# Side-chain recognition in a minibinder for FliW

The target is flagellar assembly factor FliW.

Target sequence: MKAVDELKQRRLFVVDPIKKAIDKKTGLKSDKVVHFSEGLPAFEEVKDFVLINNKEEAPFLWIQAVSMPELAFVAIDPFLICPDYRPEITETDLKSLKVNKKEDVLILSIVNMKDHKAKCITTNLVGVILINWKEKLGKQAIIKNHQSYSIKYAVN

Starting binder: MDALEEAIEAAIAEYFFKDAVRRIRRYVRRKKASKDKARKLVLKFLGNYSNRFSEEAIKELLERFEELLDEVDDDEDIVDAIEDFLDELEEQ

Folding the sequences together gives this model.
């Protein structure tokens, strides 16, 4: 896939892909900032993230910490990879995001590359990123039916 | 140079993984955790760093974590179980 080739060329890992995206010093006030009130594991005090969607890297996007340039994750729409994916989102998680209908939540799964040649790309179908784009709220949630899915689902 | 670049990238990834483990230790020492919250934290964390582990290692780590949780009953013991798990996690 063309997007995978672009990611290989950039040697993607957490440390450095975001310097270009952070050059926008006023990004904190942009419509693209999503607030994660609980942060992420190990980074619970990092609340503000931007979603960065470069055409050359589609369908992959970045979830980039605003205050911590070295912290970023690659994510993908899990339904593009697993068409039969049927995640069950808890009412507690929907309520915490101020979501009334689950159709209004954006679901992303974090992508992991096993080596820099990207011979094995996997995604976490269990601990998904949920975003209410209208309210600009996000969290990582464990789906209710997590035992039916893998945290290392192969991306082909 | 591909082998050198891979070694550098692996060292950088390992540095940030160990930093994330240190941050998790600090977080759990400050916060009460139920067993359910602890399971969710571990699943999220392993999922976010899954390239550090084989699929078989992840299965073994999750099974081991459940064993550690089964041995404890109160909040203080749950924190200890998480810390013991993190020690094993860093050892692979």
């Amino acid at each position: 896939m063309k997007a995978v080739d672009e990611l290989k060329q950039r040697r993607l890992f957490v440390v450095d892909p975001i310097k270009k995206a952070i050059d926008k010093k006023t990004g904190l006030k942009s419509d693209k900032v999503v607030h994660f009130s609980e942060g992420l594991p190990a980074f619970e005090e990092v609340k503000d993230f931007v979603l960065i969607n470069n055409k050359e890297e589609a369908p992959f996007l970045w979830i980039q910490a605003v205050s911590m340039p070295e912290l970023a994750f690659v994510a993908i729409d899990p339904f593009l990879i697993c068409p039969d994916y049927r995640p069950e989102i808890t009412e507690t998680d929907l309520k915490s995001l101020k979501v009334n209908k689950k159709e209004d939540v954006l679901i992303l799964s974090i992508v992991n590359m096993k080596d820099h040649k990207a011979k094995c790309i996997t995604t976490n179908l269990v601990g998904v990123i949920l975003i209410n784009w209208k309210e600009k709220l996000g969290k990582q949630a464990i789906i209710k039916n997590h035992q039916s899915y893998s945290i290392k689902y192969a991306v082909n | 140079m591909d082998a050198l670049e891979e070694a550098i990238e692996a060292a950088i990834a390992e540095y940030f993984f160990k930093d994330a483990v240190r941050r998790i230790r600090r977080y759990v020492r400050r916060k009460k955790a139920s067993k359910d919250k602890a399971r969710k934290l571990v699943l999220k964390f392993l999922g976010n760093y899954s390239n550090r582990f084989s699929e078989e290692a992840i299965k073994e780590l999750l099974e081991r974590f459940e064993e550690l949780l089964d041995e404890v009953d109160d909040d203080e013991d749950i924190v200890d179980a998480i810390e013991d798990f993190l020690d094993e996690l860093e050892e692979q």

All structures and effects on binding described here are computational predictions, not measurements.

## Trial 1

The parent sequence, meaning the best design so far, receives R30Q, F45H, Y49I and I58F. Binder Phe45 rests on target Pro41, and binder Ile58 on target Ile151 and Lys152; the other two sites make little contact. Once these substitutions are in place, predicted affinity is far lower.

No reliable bound arrangement emerges. Polar histidine may suit the proline ring poorly, but its effect cannot be separated from the others.

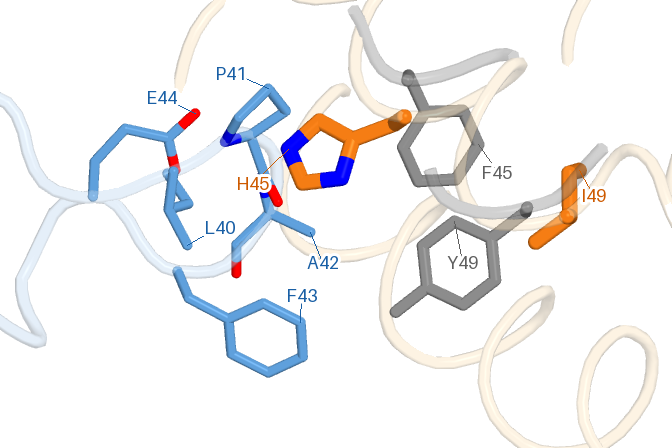
F45H and Y49I laid onto the parent pose near target Pro41 and Phe43, with old side chains gray, new ones orange and target residues blue. Dashes in these pictures mark polar contacts in a single prediction; the description keeps to bonds found in a majority of the models.

## Trial 2

Consider E5G, A20V, K40R and Y49F. Binder Ala20 and Tyr49 graze target Phe43, binder Lys40 meets target Ile142, and binder Glu5 has no steady partner. Computed affinity is neither appreciably raised nor lowered.

Valine settles against target Ala42 and Phe43 and arginine keeps the lysine's contact, while binder Phe45 leaves target Pro41. Gain and loss may cancel, and the parent sequence stays.

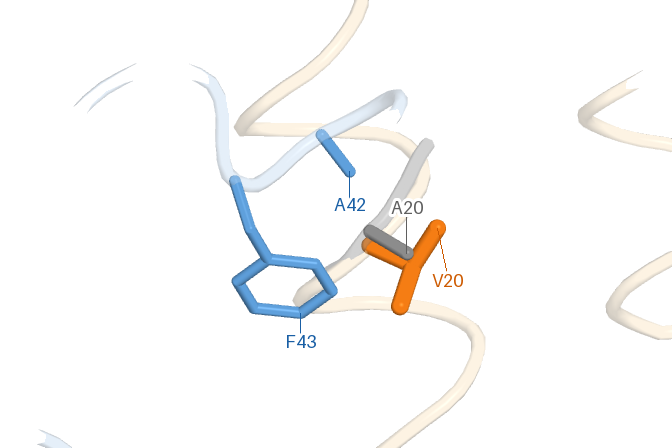
A20V beside target Ala42 and Phe43.

## Trial 3

R23W, L43F and N51Q replace residues touching, respectively, target Ala42 and Phe43, Ile142, and Asn112. Binder Asn51 also hydrogen-bonds to the backbone of target Met113. This variant is predicted to bind far worse.

Its placement becomes uncertain. Each new side chain is bulkier, so crowding is a plausible cause.

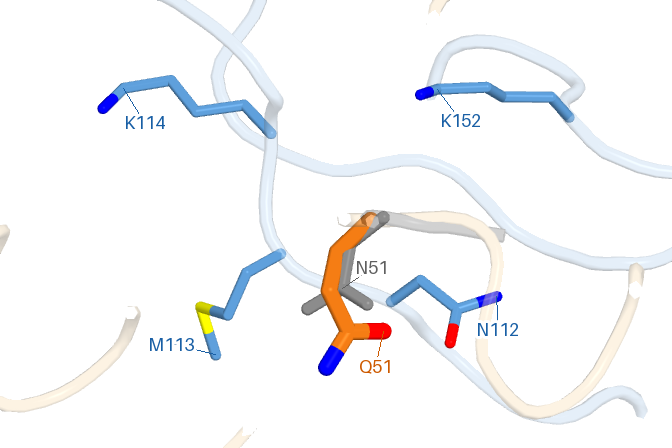
N51Q near target Asn112 and Met113.

## Trial 4

A3L and L4F alter first-helix positions without steady contacts, while I24L alters a residue lying against target Pro41 and Ala42. Together they leave the modelled hold on the target tighter, and all are carried forward.

The binder shifts. Its Phe4 reaches target Glu57, Phe60 and Val74, its Leu3 meets target Ala3 and Leu7, and its Leu24 retains only target Ala42. Binder Ala7 also gains target Trp62. The benefit probably comes from burying more nonpolar surface under the first helix.

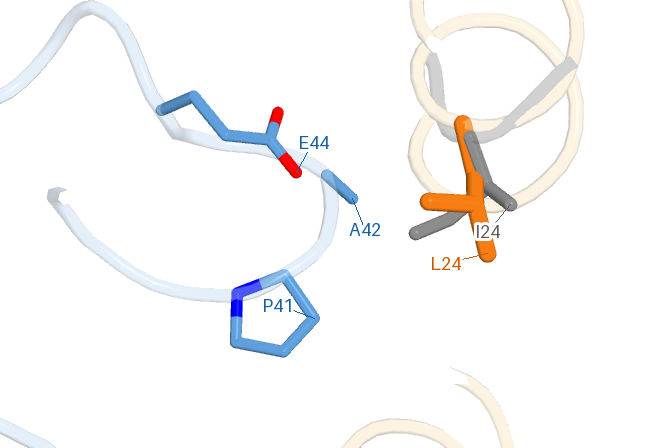
I24L beside target Pro41 and Ala42.

## Trial 5

Next come I12P, A13Q, E14Y and L46V. Of the old residues, only binder Ile12 has steady partners, target Phe73 and Asn112. The predicted effect on binding is positive, and this variant becomes the parent sequence.

Proline fits against target Leu71, Ala72 and Phe73, glutamine hydrogen-bonds to target Asn112, and tyrosine covers target Met113. Binder Val46 has no steady contact, and binder Leu3 loses its partners. The added hydrogen bond and aromatic packing on methionine may both help.

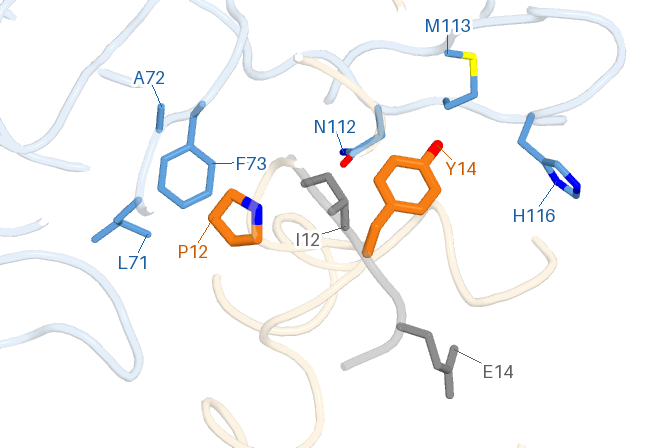
I12P and E14Y with target Leu71, Phe73 and Met113.

## Trial 6

E6R and A10R change largely unengaged positions. K44A shortens a lysine that lies along target Pro41, Gln140, Ala141 and Ile142 and hydrogen-bonds to the Gln140 backbone. The variant's computed affinity probably stays level with that of the parent sequence, which is kept.

Alanine touches only target Gln140, and neither arginine finds a partner. Despite its reach, the lysine appears dispensable in this combination.

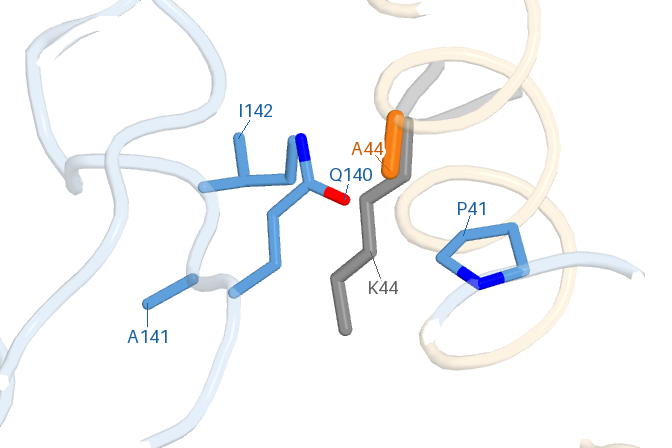
K44A near target Pro41, Gln140 and Ile142.

## Trial 7

The substitutions are L3F, E5D, N48Y and N51S. Binder Leu3 is unengaged, while the other old residues respectively form a salt bridge with target Lys119, contact target Phe73 and Gln140, and touch target Asn112. With all in place, expected affinity is essentially unchanged, and none is retained.

In a shifted pose, binder Phe3 takes over target Glu57 and Val74 from binder Phe4. Tyrosine extends to target Pro41 and Ile110, but the salt bridge disappears. Contacts seem largely to be traded.

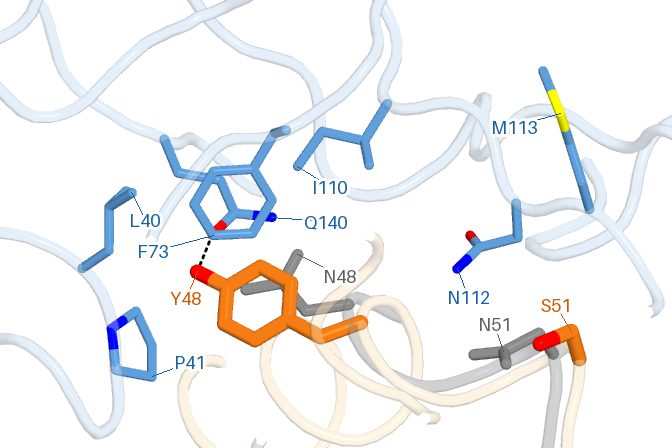
N48Y and N51S among target Phe73, Asn112 and Gln140.

## Trial 8

Consider A7F, Y27N, K44N and Y49F. The old residues respectively meet target Trp62, Glu44, the patch around Gln140 and, faintly, Phe43. Predicted affinity is about that of the parent sequence, which stands.

Binder Phe7 reaches target Phe60 and Val74 as binder Phe4 loses the latter. The asparagines hydrogen-bond to target Glu44 and Gln140. Such bonds may bring little net gain because they replace bonds to water.

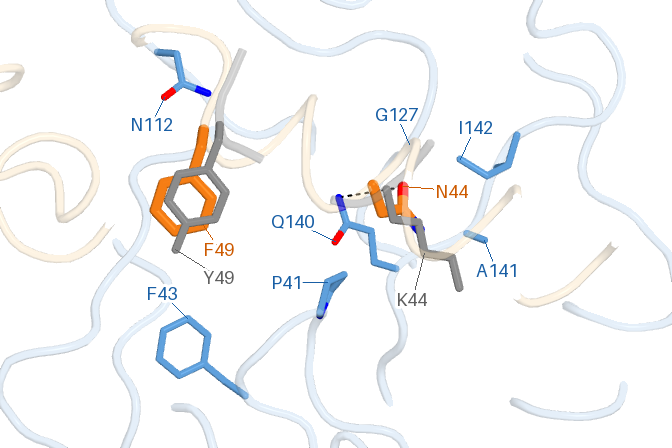
K44N and Y49F near target Phe43, Gln140 and Ile142.

## Trial 9

Q13T and S50L replace hydrogen-bond partners of target Asn112. R23H replaces an arginine paired with target Glu45, and L43N a leucine nestled against target Val126, Ile142 and His146. The modelled interface binds far worse.

No dependable pose remains. Disturbing polar pairings while putting an amide on a mostly hydrophobic patch could explain the loss.

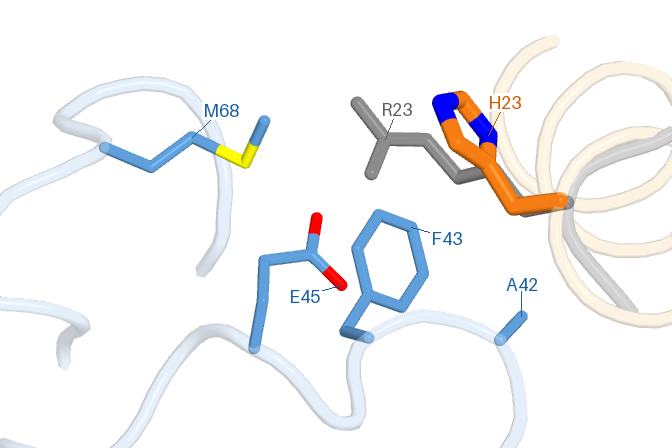
R23H laid onto the parent pose near target Phe43 and Glu45.

## Trial 10

I8L, P12W and Y27E change residues resting, respectively, on target Val74 and Met113, Leu71 through Phe73, and Glu44. They leave the predicted hold much as it was and are not adopted.

The pose moves, with leucine adding target Val111 and Ile121 while tryptophan gives up the proline's packing. Glutamate hydrogen-bonds to the target backbone from Ala42 to Glu44, though repulsion from target Glu44 and Glu45 may offset this.

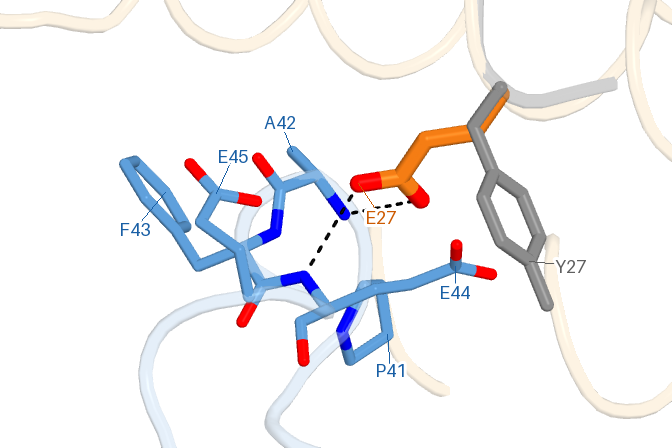
Y27E beside target Ala42, Glu44 and Glu45.

## Trial 11

F16I, A20L and L24D alter second-helix residues that contact, respectively, target Glu70 and Leu71, Phe43, and Ala42. The computed effect on binding is strongly negative.

The binder cannot be placed with confidence. Burying aspartate against a nonpolar surface is a likely cost, although either change of hydrophobic shape could contribute.

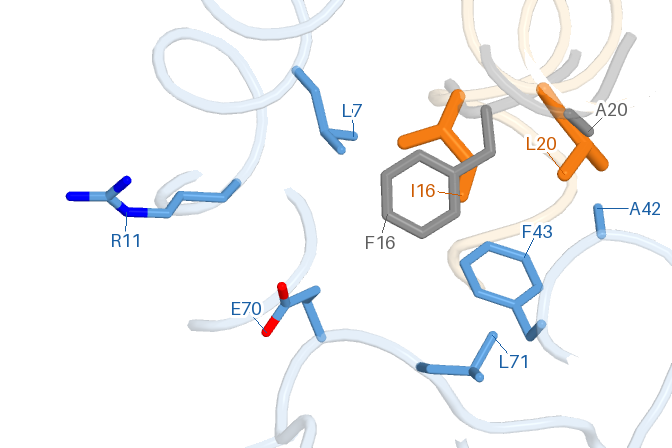
F16I and A20L near target Phe43, Glu70 and Leu71.

## Trial 12

Y15R, A20D and K40F replace residues lying against target Leu7, Phe43 and Ile142, respectively. The variant's affinity is predicted to sink below that of the parent sequence.

Arginine loses the tyrosine's contact, while the other sites keep theirs. The salt bridge from binder Arg23 to target Glu45 also breaks. Lost packing and a carboxylate against an aromatic ring are both plausible penalties.

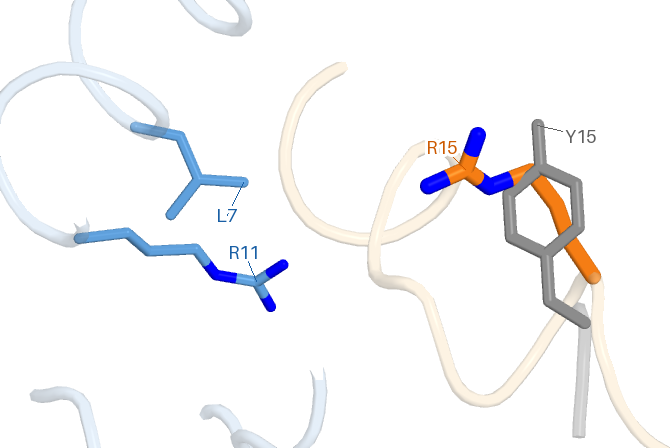
Y15R with target Leu7 and Arg11.

## Trial 13

This trial combines I8V, Y14R, K40R and F45H. In order, the old residues touch target Val74 and Met113; Met113; Ile142; and Pro41 and Ala42. Once the substitutions are made, modelled affinity is far lower.

Valine no longer reaches target Val74, binder Arg14 only skims target Met113, and histidine disengages; binder Arg40 keeps its contact. Weakened hydrophobic packing probably accounts for the fall. F45H again accompanies a large loss, though it is not tested alone.

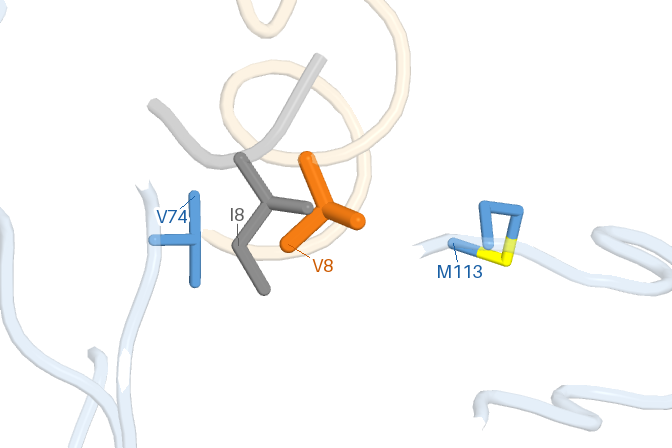
I8V beside target Val74 and Met113.

## Trial 14

Consider F4V, E6Y, Y14F and E55L. Binder Phe4 occupies the patch around target Phe60, binder Glu6 is free, binder Tyr14 covers target Met113, and binder Glu55 hydrogen-bonds to target Ser150. Expected affinity scarcely moves, so the parent sequence remains.

Valine retains target Glu57 and Phe60, and leucine finds target Lys152. Phenylalanine still covers target Met113, suggesting that the ring matters more there than the hydroxyl.

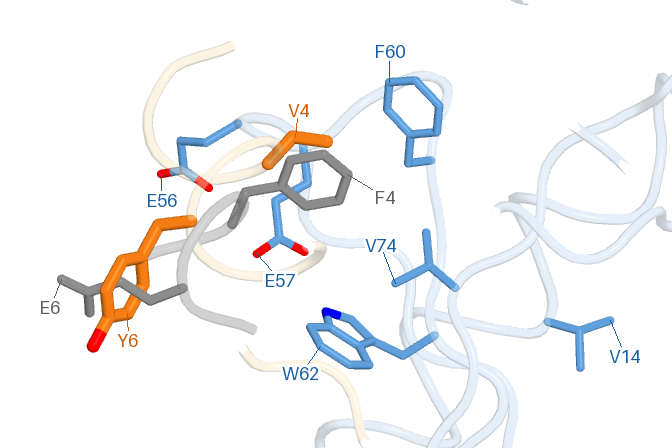
F4V and E6Y near target Glu57, Phe60 and Trp62.

## Trial 15

F16V, L43Y and N48Y replace residues touching, respectively, target Glu70 and Leu71; Val126, Ile142 and His146; and Phe73 and Gln140. This variant is computed to bind far worse.

No convincing complex forms in the prediction. Since N48Y is tolerated in trial 7, suspicion falls on the lost ring at binder position 16 or the added bulk at 43.

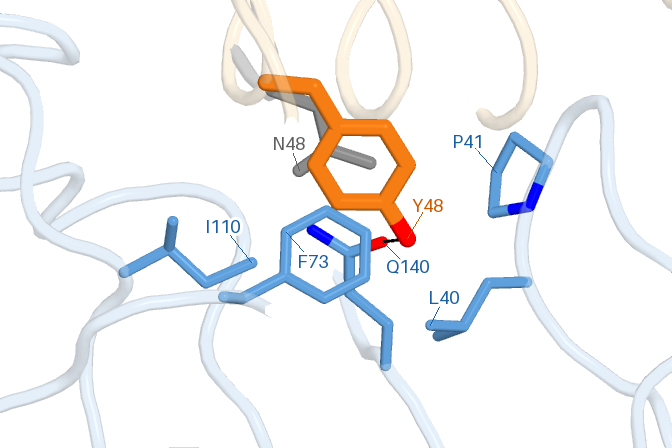
N48Y among target Pro41, Phe73 and Gln140.

## What FliW wants from a binder

The best design comes from trial 5 and carries A3L, L4F, I12P, A13Q, E14Y, I24L and L46V. Its predicted binding is far better than that of the start.

Final binder: MDLFEEAIEAAPQYYFFKDAVRRLRRYVRRKKASKDKARKLVLKFVGNYSNRFSEEAIKELLERFEELLDEVDDDEDIVDAIEDFLDELEEQ

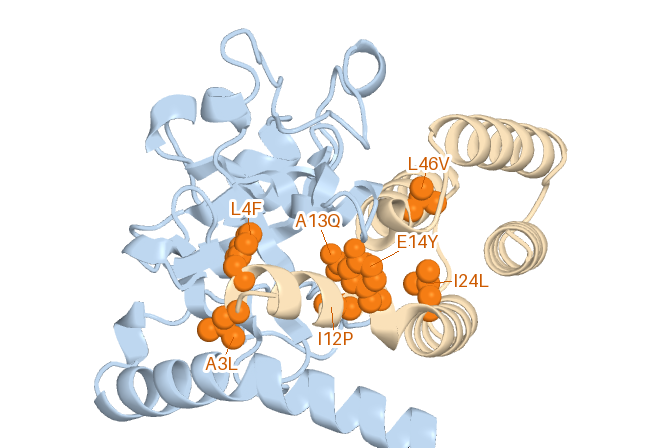
The final complex, with the target pale blue, the binder pale orange and substituted side chains as orange spheres.

Because substitutions come in groups, individual preferences are inferences. The predictions favor broad nonpolar coverage: hydrophobic side chains at binder positions 4 and 8 facing target Phe60 and Val74, and aromatic rings at binder positions 14, 15 and 16 facing target Met113, Leu7 and Leu71. Along target Pro41 to Phe43, they favor alanine or valine at binder position 20, leucine or isoleucine at 24, and phenylalanine at 45. Binder Leu43 suits the patch around target Ile142, and every variant replacing it is predicted to bind far worse.

The favored polar contacts join binder Arg23 to target Glu45, and binder Ser50 to target Asn112. Binder Gln13 also bonds to that asparagine, though this bond appears expendable, and binder positions 27, 44 and 48 accept alternatives. The predictions argue against charges at binder positions 14, 15, 20 and 24, histidine at 45, and removal of the ring at 16.